User: The target is a DUF721 domain-containing protein from Bacteroidales: MERKDSQSIGDVLRLAFQENCMQGRLDECRAVDIWPEIVGPAIAVQCRRPFVAKGIMTVGVPNASLRNELSMNRSLLIRAINRHLGKETVTQIRFVSG
The starting antibody Fv, numbered sequentially along each chain (H: heavy, L: light): VH: EVKLLESGPGLVQPSQTLSLTCTVSGFSQEPSDESWVRQPPGKGLEWIAAIMLIDIKLYNSALKSRLSINRDTSKSQVFLKMNSLQTEDTAIYFCTRSDTDQKPDYWGPGTMVTVSS VL: DIQMTQSPPSLSASLGDKVTITCQASQDNNNYLAWYQQKPGKAPRQLIRYYSELTLGTPSRFSGSGSGRDFSFSISNVASEDIASYYCLQKGSQRTFGAGTKLEIK

A model of the two together, with the target as the first chain:
Amino acid sequence: MERKDSQSIGDVLRLAFQENCMQGRLDECRAVDIWPEIVGPAIAVQCRRPFVAKGIMTVGVPNASLRNELSMNRSLLIRAINRHLGKETVTQIRFVSG
Amino acid sequence: EVKLLESGPGLVQPSQTLSLTCTVSGFSQEPSDESWVRQPPGKGLEWIAAIMLIDIKLYNSALKSRLSINRDTSKSQVFLKMNSLQTEDTAIYFCTRSDTDQKPDYWGPGTMVTVSS
Amino acid sequence: DIQMTQSPPSLSASLGDKVTITCQASQDNNNYLAWYQQKPGKAPRQLIRYYSELTLGTPSRFSGSGSGRDFSFSISNVASEDIASYYCLQKGSQRTFGAGTKLEIK
Repeated sequence: MERKDSQSIGDVLRLAFQENCMQGRLDECRAVDIWPEIVGPAIAVQCRRPFVAKGIMTVGVPNASLRNELSMNRSLLIRAINRHLGKETVTQIRFVSG
Repeated sequence: EVKLLESGPGLVQPSQTLSLTCTVSGFSQEPSDESWVRQPPGKGLEWIAAIMLIDIKLYNSALKSRLSINRDTSKSQVFLKMNSLQTEDTAIYFCTRSDTDQKPDYWGPGTMVTVSS
Repeated sequence: DIQMTQSPPSLSASLGDKVTITCQASQDNNNYLAWYQQKPGKAPRQLIRYYSELTLGTPSRFSGSGSGRDFSFSISNVASEDIASYYCLQKGSQRTFGAGTKLEIK
């Protein structure tokens, strides 16, 4: 169900995005938006859209080898994301198979 | 303040290999997105190569067979090699670095490379 | 392969005008687009990142907008120090600059 910018699907995605942003979580929403710039688009297209809750960023990565490589760089990725945001927003990244 | 400085040979002959070094100084402590960009005299900007935070390398597709980008984070240096130089490779070569903070990216002053037979 | 079509190639404006430069990507780039100013003999300076975010130190008379494939950059209240060439940059697996727009003052 990864459809982009159609009329009804756009409304569903907008509502989910708004819930994350409306609770004063602008930095967490921005962390999601910056993911492709942090890892590069070749990696980003192999990832599901991340989400952040309670400082934990969850990224779906179906490819097991890539998931392992990203996991080995977790601390570096956390620092890069938080430096972009200007504050300690993400404290942990969880990489999952889906 | 982060500063970048390119160094390279200046004048080279066709068929030779170009080796450029970008040295980063200042208070940058972490790997980042680092790139080489060139600009032929009187022309626009052309992105050449990048090395990403986690060492994924990207190359301009038209130049890819002649390029190699590497870095040594312990020395804060980024390297570009370009094989089989031609006169069309004459340009100012810039290194640039995007830290992931909210500041603008950093650019070196550029180094002129002239490929002349 | 992503191509960037930047328009116009040159612009002539009077002081105080508003000018707009556009870039169109051949593919959706997820809004990873930046705008640069380059004055003669100088390195480029990033003014805008992530299509609309002004970088630290960029005057508020500069703005960016757009989404998907279509992006705009505007200078309101053009001043003499804005004489420069302007470039968009699409960031992706192939990082691609637009061809540039030269801004001149009448």

Expert: The structures and binding effects here are a prediction model's presumably reasonable guesses, not measurements.

User: What happens with H:I54Q and L:R49T?

Expert: The pair is expected to hurt, so the starting design remains the reference. In it, H:Ile54 of CDR-H2 rests against target Ile43 and Asn73, and framework L:Arg49 hydrogen-bonds to target His84. The variant has no reliable pose, but glutamine may be too polar, or threonine too short.

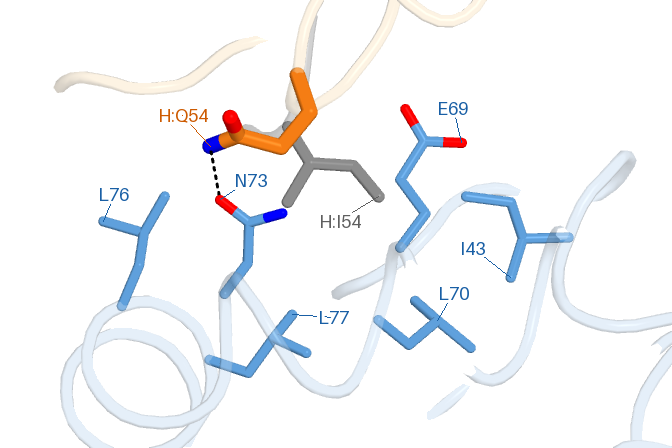
H:I54Q near target Ile43 and Asn73, with the old side chain gray, the new orange and target residues blue. The close-ups each come from a single predicted structure, whose polar contacts are dashed; the text goes by what most predictions agree on, which may be fewer bonds.

User: What about H:D99S, H:D101T, L:Y32K and L:G92A?

Expert: They are inferior by the score, and the variant cannot be placed with confidence. Serine cannot reproduce H:Asp99's salt bridge to target Arg83, and lysine removes the L:Tyr32 ring lying against target Pro36. Either loss could matter; the other two positions only graze the target.

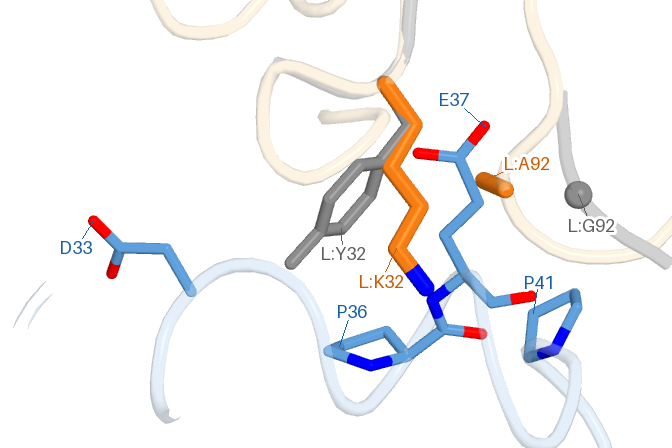
L:Y32K and L:G92A overlaid on the reference pose, near target Pro36 and Pro41.

User: And H:L53I with H:D101I?

Expert: This is computed to be favorable and becomes the reference. The pose shifts, moving H:Ile53 from target Leu76 to Ile38 and Val39. H:Met52 gains target Ile43 and H:Ile54 gains Leu77, though H:Thr100 loses a hydrogen bond to Ala80. H:Ile101 in CDR-H3 only brushes target His84. Broader hydrophobic contact may explain the gain.

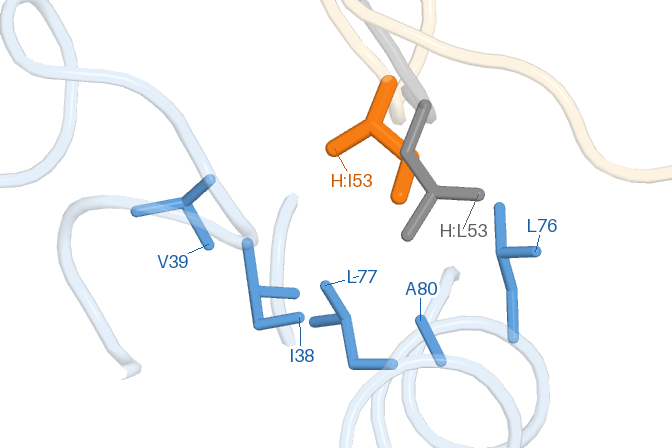
H:L53I near target Ile38, Val39 and Leu76.

User: How do H:M52G and H:I101T fare?

Expert: They are expected to reduce affinity sharply. No dependable pose emerges, but glycine removes the side chain covering target Ile43 and may loosen CDR-H2. Threonine also makes H:101 more polar.

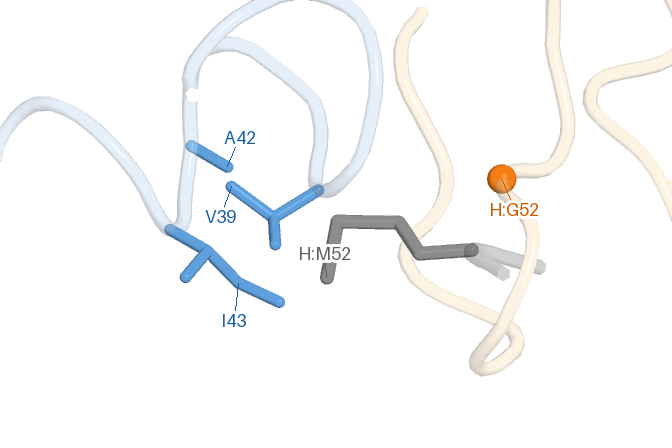
H:M52G near target Val39, Ala42 and Ile43.

User: What if H:I53L is combined with L:G92R?

Expert: The combination is superior by the score, and both edits carry forward. H:Leu53 returns from target Ile38 and Val39 to Leu76. In CDR-L3, where glycine made only glancing contact, L:Arg92 hydrogen-bonds to target Ala42. That bond joins two backbones, so it shows no particular need for arginine's charge.

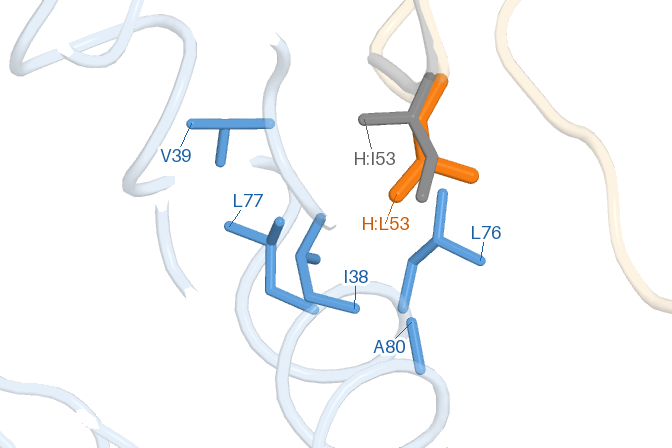
H:I53L near target Ile38, Val39 and Leu76.

User: What do H:I101S and L:R92V do?

Expert: Predicted affinity is about unchanged, and the reference stays. Serine gives up H:Ile101's current contacts with target Glu37 and His84, while H:Thr100 picks up both. L:Val92 trades the backbone bond for packing against target Val45. H:Gln29 gains target Arg83 as H:Glu30 loses its salt bridge to Arg79, so gains and losses may cancel.

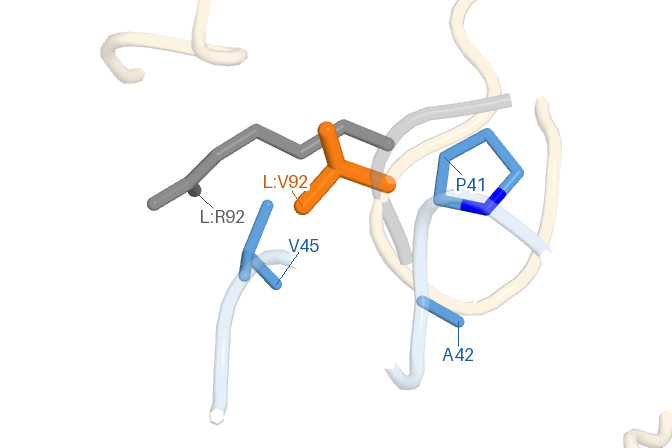
L:R92V near target Pro41, Ala42 and Val45.

User: How about L:Y32H and L:S93D?

Expert: These are computed to be strongly unfavorable, leaving the pose uncertain. L:Tyr32 of CDR-L1 spans target Pro36 and Pro41, which a smaller, more polar histidine may cover poorly. Aspartate adds charge where L:Ser93 skims target Ala42.

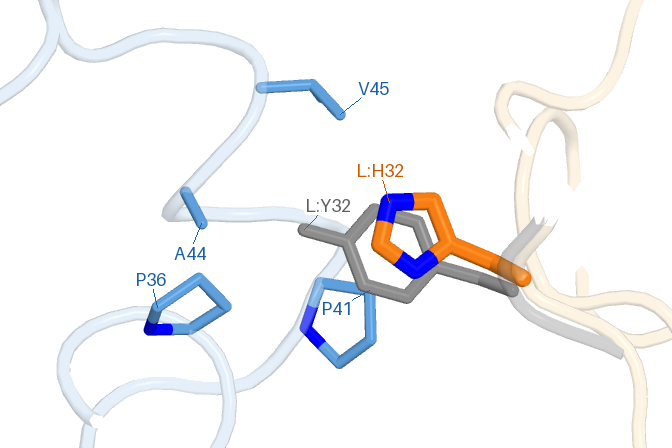
L:Y32H overlaid on the reference pose, near target Pro36 and Pro41.

User: And L:S93D with H:I56T?

Expert: That pairing is expected to hurt. H:Ile56 lies against target Ile43 and Glu69, whereas the smaller threonine merely grazes Val39 and Ile43. L:Asp93 hardly reaches the target. The binder shifts and gains contacts elsewhere, but L:Tyr32 loses target Pro41 and L:Arg92 its backbone bond, which may outweigh them.

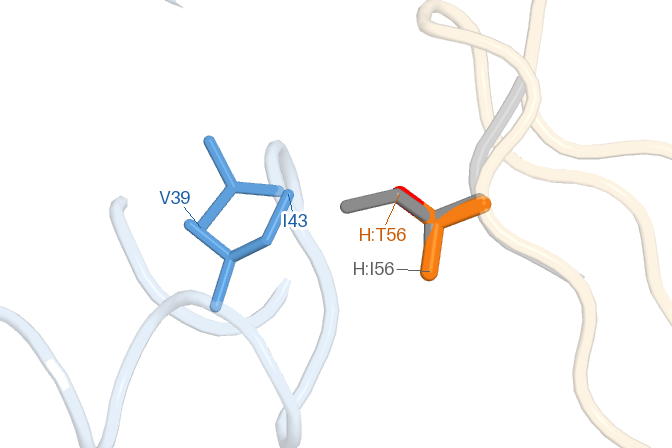
H:I56T near target Val39 and Ile43, with the reference overlaid on the new pose.

User: What comes of H:P31K and H:I54L?

Expert: By the score, the variant is inferior. H:Pro31 in CDR-H1 sits against target Leu76, but lysine only brushes Arg83, a like charge. H:Leu54 keeps target Asn73 and Leu77 while exchanging Ile43 and Leu70 for Val39, so isoleucine's shape may fit better. The pose moves, again costing the light chain its Pro41 packing and Ala42 bond.

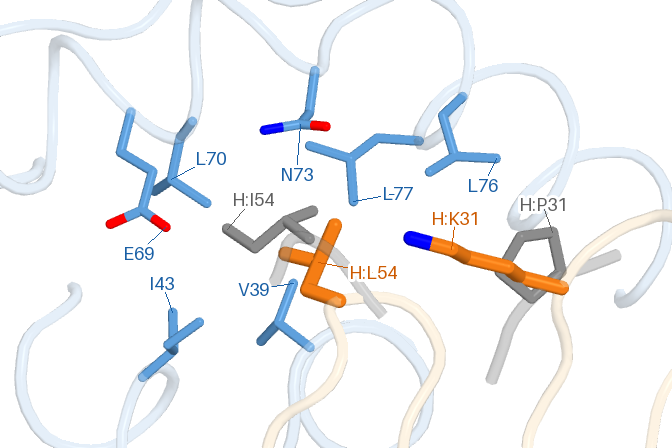
H:I54L and H:P31K near target Ile43, Leu70, Leu76 and Leu77.

User: What about H:I54H and L:R49H?

Expert: They are expected to hurt badly, and no trustworthy pose results. A polar ring probably suits H:Ile54's largely hydrophobic site poorly. Histidine, shorter than arginine and mostly neutral, is also unlikely to keep the salt bridge L:Arg49 now makes with target Glu37.

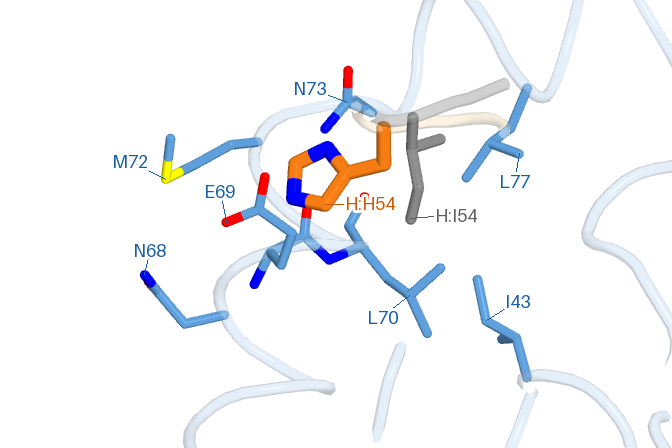
H:I54H overlaid on the reference pose, near target Ile43, Leu70, Asn73 and Leu77.

User: How do L:Y32F and L:R92S compare?

Expert: Together they are computed to be unfavorable. L:Phe32 holds target Pro36 but loses Pro41, and L:Ser92 lacks the backbone bond to Ala42. The light chain's grip seems to loosen, through either edit or both.

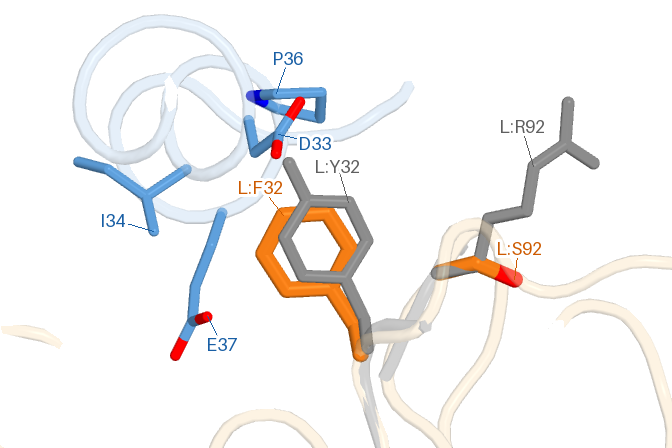
L:Y32F and L:R92S with target Asp33, Pro36 and Glu37, the reference overlaid on the new pose.

User: And L:Y32A with L:R92W?

Expert: A large drop in affinity is expected. The variant's placement is unresolved, but alanine removes the ring covering both target prolines, and bulky tryptophan may crowd the area around target Ala42.

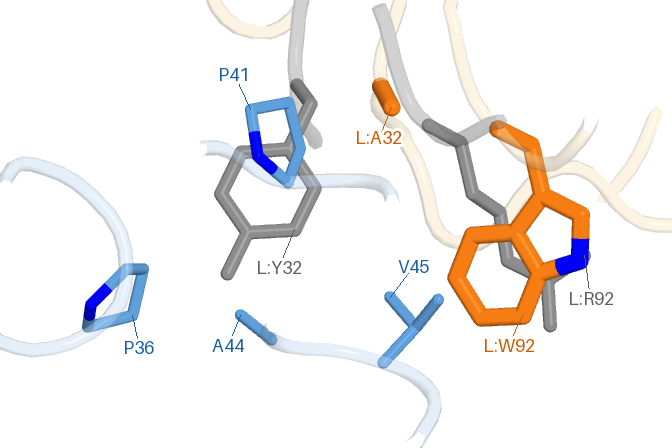
L:R92W and L:Y32A near target Pro36, Pro41 and Val45.

User: What happens with H:P31F, H:S98Y, H:T100L and L:K91E?

Expert: The set is expected to enhance affinity and becomes the reference. Where proline met only target Leu76, H:Phe31 also reaches Arg79, Ala80 and Arg83, plausibly because a broad ring can lie along the helix. L:Glu91 packs against target Pro41, which lysine only grazed. H:Leu100 makes light contact, and H:Tyr98 nothing lasting. H:Lys103 gains packing and a salt bridge with target Glu37, while L:Arg92 loses its backbone bond. No single edit can take the credit.

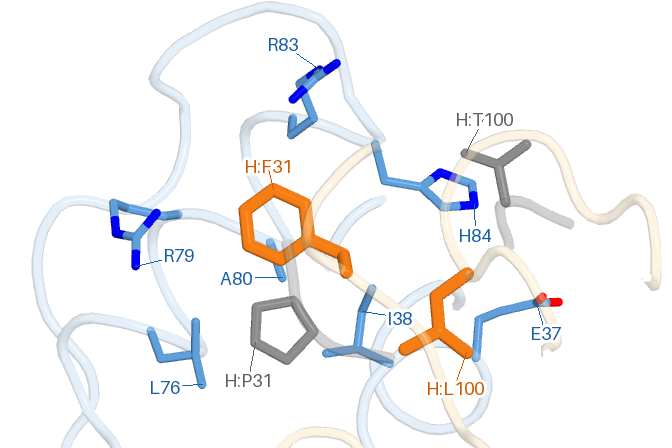
H:P31F and H:T100L near target Glu37, Leu76, Arg79, Ala80, Arg83 and His84.

User: What do H:K103R and L:S93G do?

Expert: The result is far inferior by the score. H:Arg103 keeps lysine's salt bridge to target Glu37 and hydrogen bond to His84, losing only the packing against Glu37. L:Gly93 skims target Ala42 as serine did. Such small contact changes hardly explain the drop.

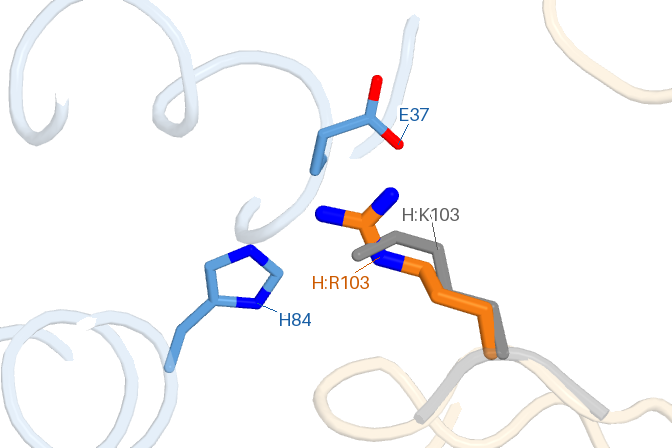
H:K103R near target Glu37 and His84.

User: And H:K103R with L:Y32F?

Expert: This is computed to be very unfavorable too. L:Phe32 retains tyrosine's contacts with target Pro36, Pro41 and Val45. H:Arg103 keeps both polar bonds but packs against His84 instead of Glu37, and L:Glu53 ends up near target Glu37, possibly repelling it. The shared arginine edit is a suspect, though never tested alone.

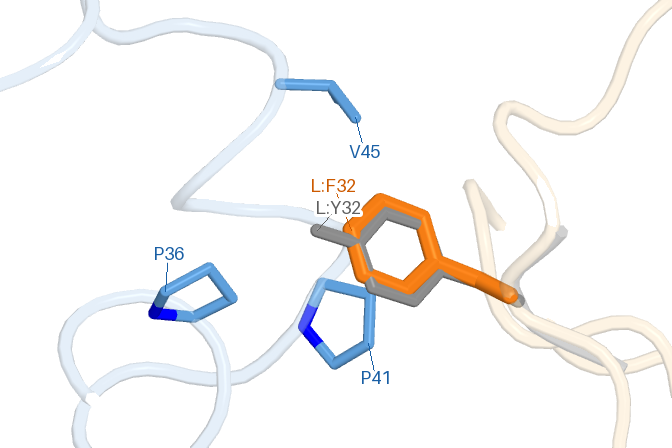
L:Y32F near target Pro36, Pro41 and Val45.

User: What about H:L53I and L:N29I?

Expert: They are expected to reduce affinity, so the reference stands. H:Ile53 still meets target Leu76, and neither residue at L:29 steadily contacts the target. H:Lys103 loses its packing against target Glu37, but the cause of the decline is unclear.

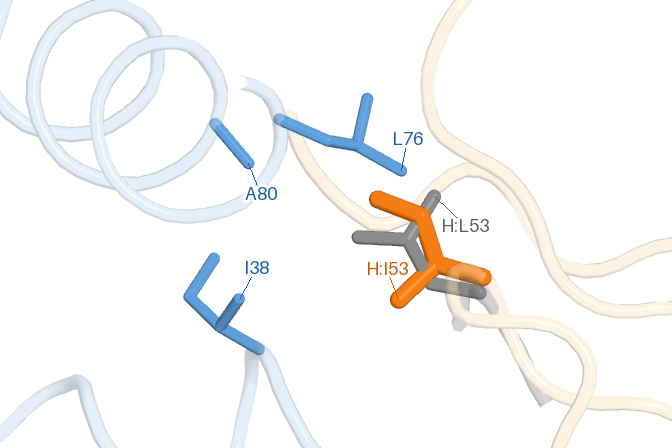
H:L53I near target Ile38, Leu76 and Ala80.

User: Which design is best overall, and what does this target want?

Expert: The best carries H:P31F, H:S98Y, H:T100L, H:D101I, L:K91E and L:G92R. It is far superior to the start by the score, with a moderately confident predicted interface: VH: EVKLLESGPGLVQPSQTLSLTCTVSGFSQEFSDESWVRQPPGKGLEWIAAIMLIDIKLYNSALKSRLSINRDTSKSQVFLKMNSLQTEDTAIYFCTRYDLIQKPDYWGPGTMVTVSS VL: DIQMTQSPPSLSASLGDKVTITCQASQDNNNYLAWYQQKPGKAPRQLIRYYSELTLGTPSRFSGSGSGRDFSFSISNVASEDIASYYCLQERSQRTFGAGTKLEIK

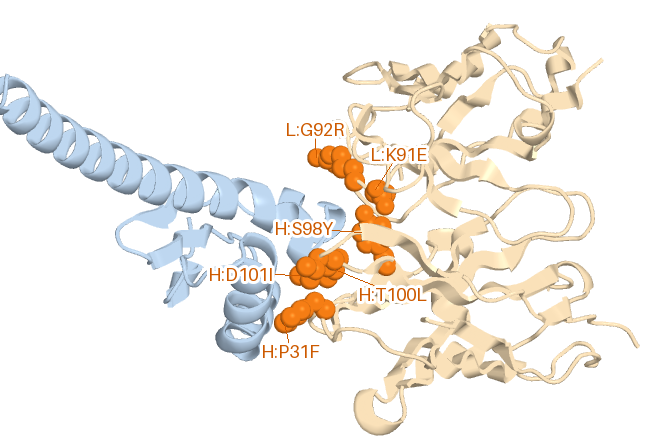
The final complex, with the target pale blue, the binder pale orange and side chains that differ from the start as orange spheres.

The predictions favor hydrophobic cover for the target's helices: an aromatic H:Phe31 across Leu76, Arg79, Ala80 and Arg83, H:Leu53 on Leu76, H:Ile54 among Ile43, Leu70 and Leu77, and H:Ile56 on Ile43. On the light chain, they favor L:Tyr32 over target Pro36, Pro41 and Val45.

Complementary charges complete the modelled interface, with H:Lys103 and L:Arg49 at target Glu37, and H:Glu30 at Arg79. H:101 and L:92 appear more tolerant, accepting serine and valine together.

Since every trial combines edits, the cautions are inferences. The predictions argue against small or polar replacements at H:52, H:54 and H:56, and against replacing L:Tyr32 or L:Arg49. They also disfavor aspartate at L:93 and even the conservative H:K103R.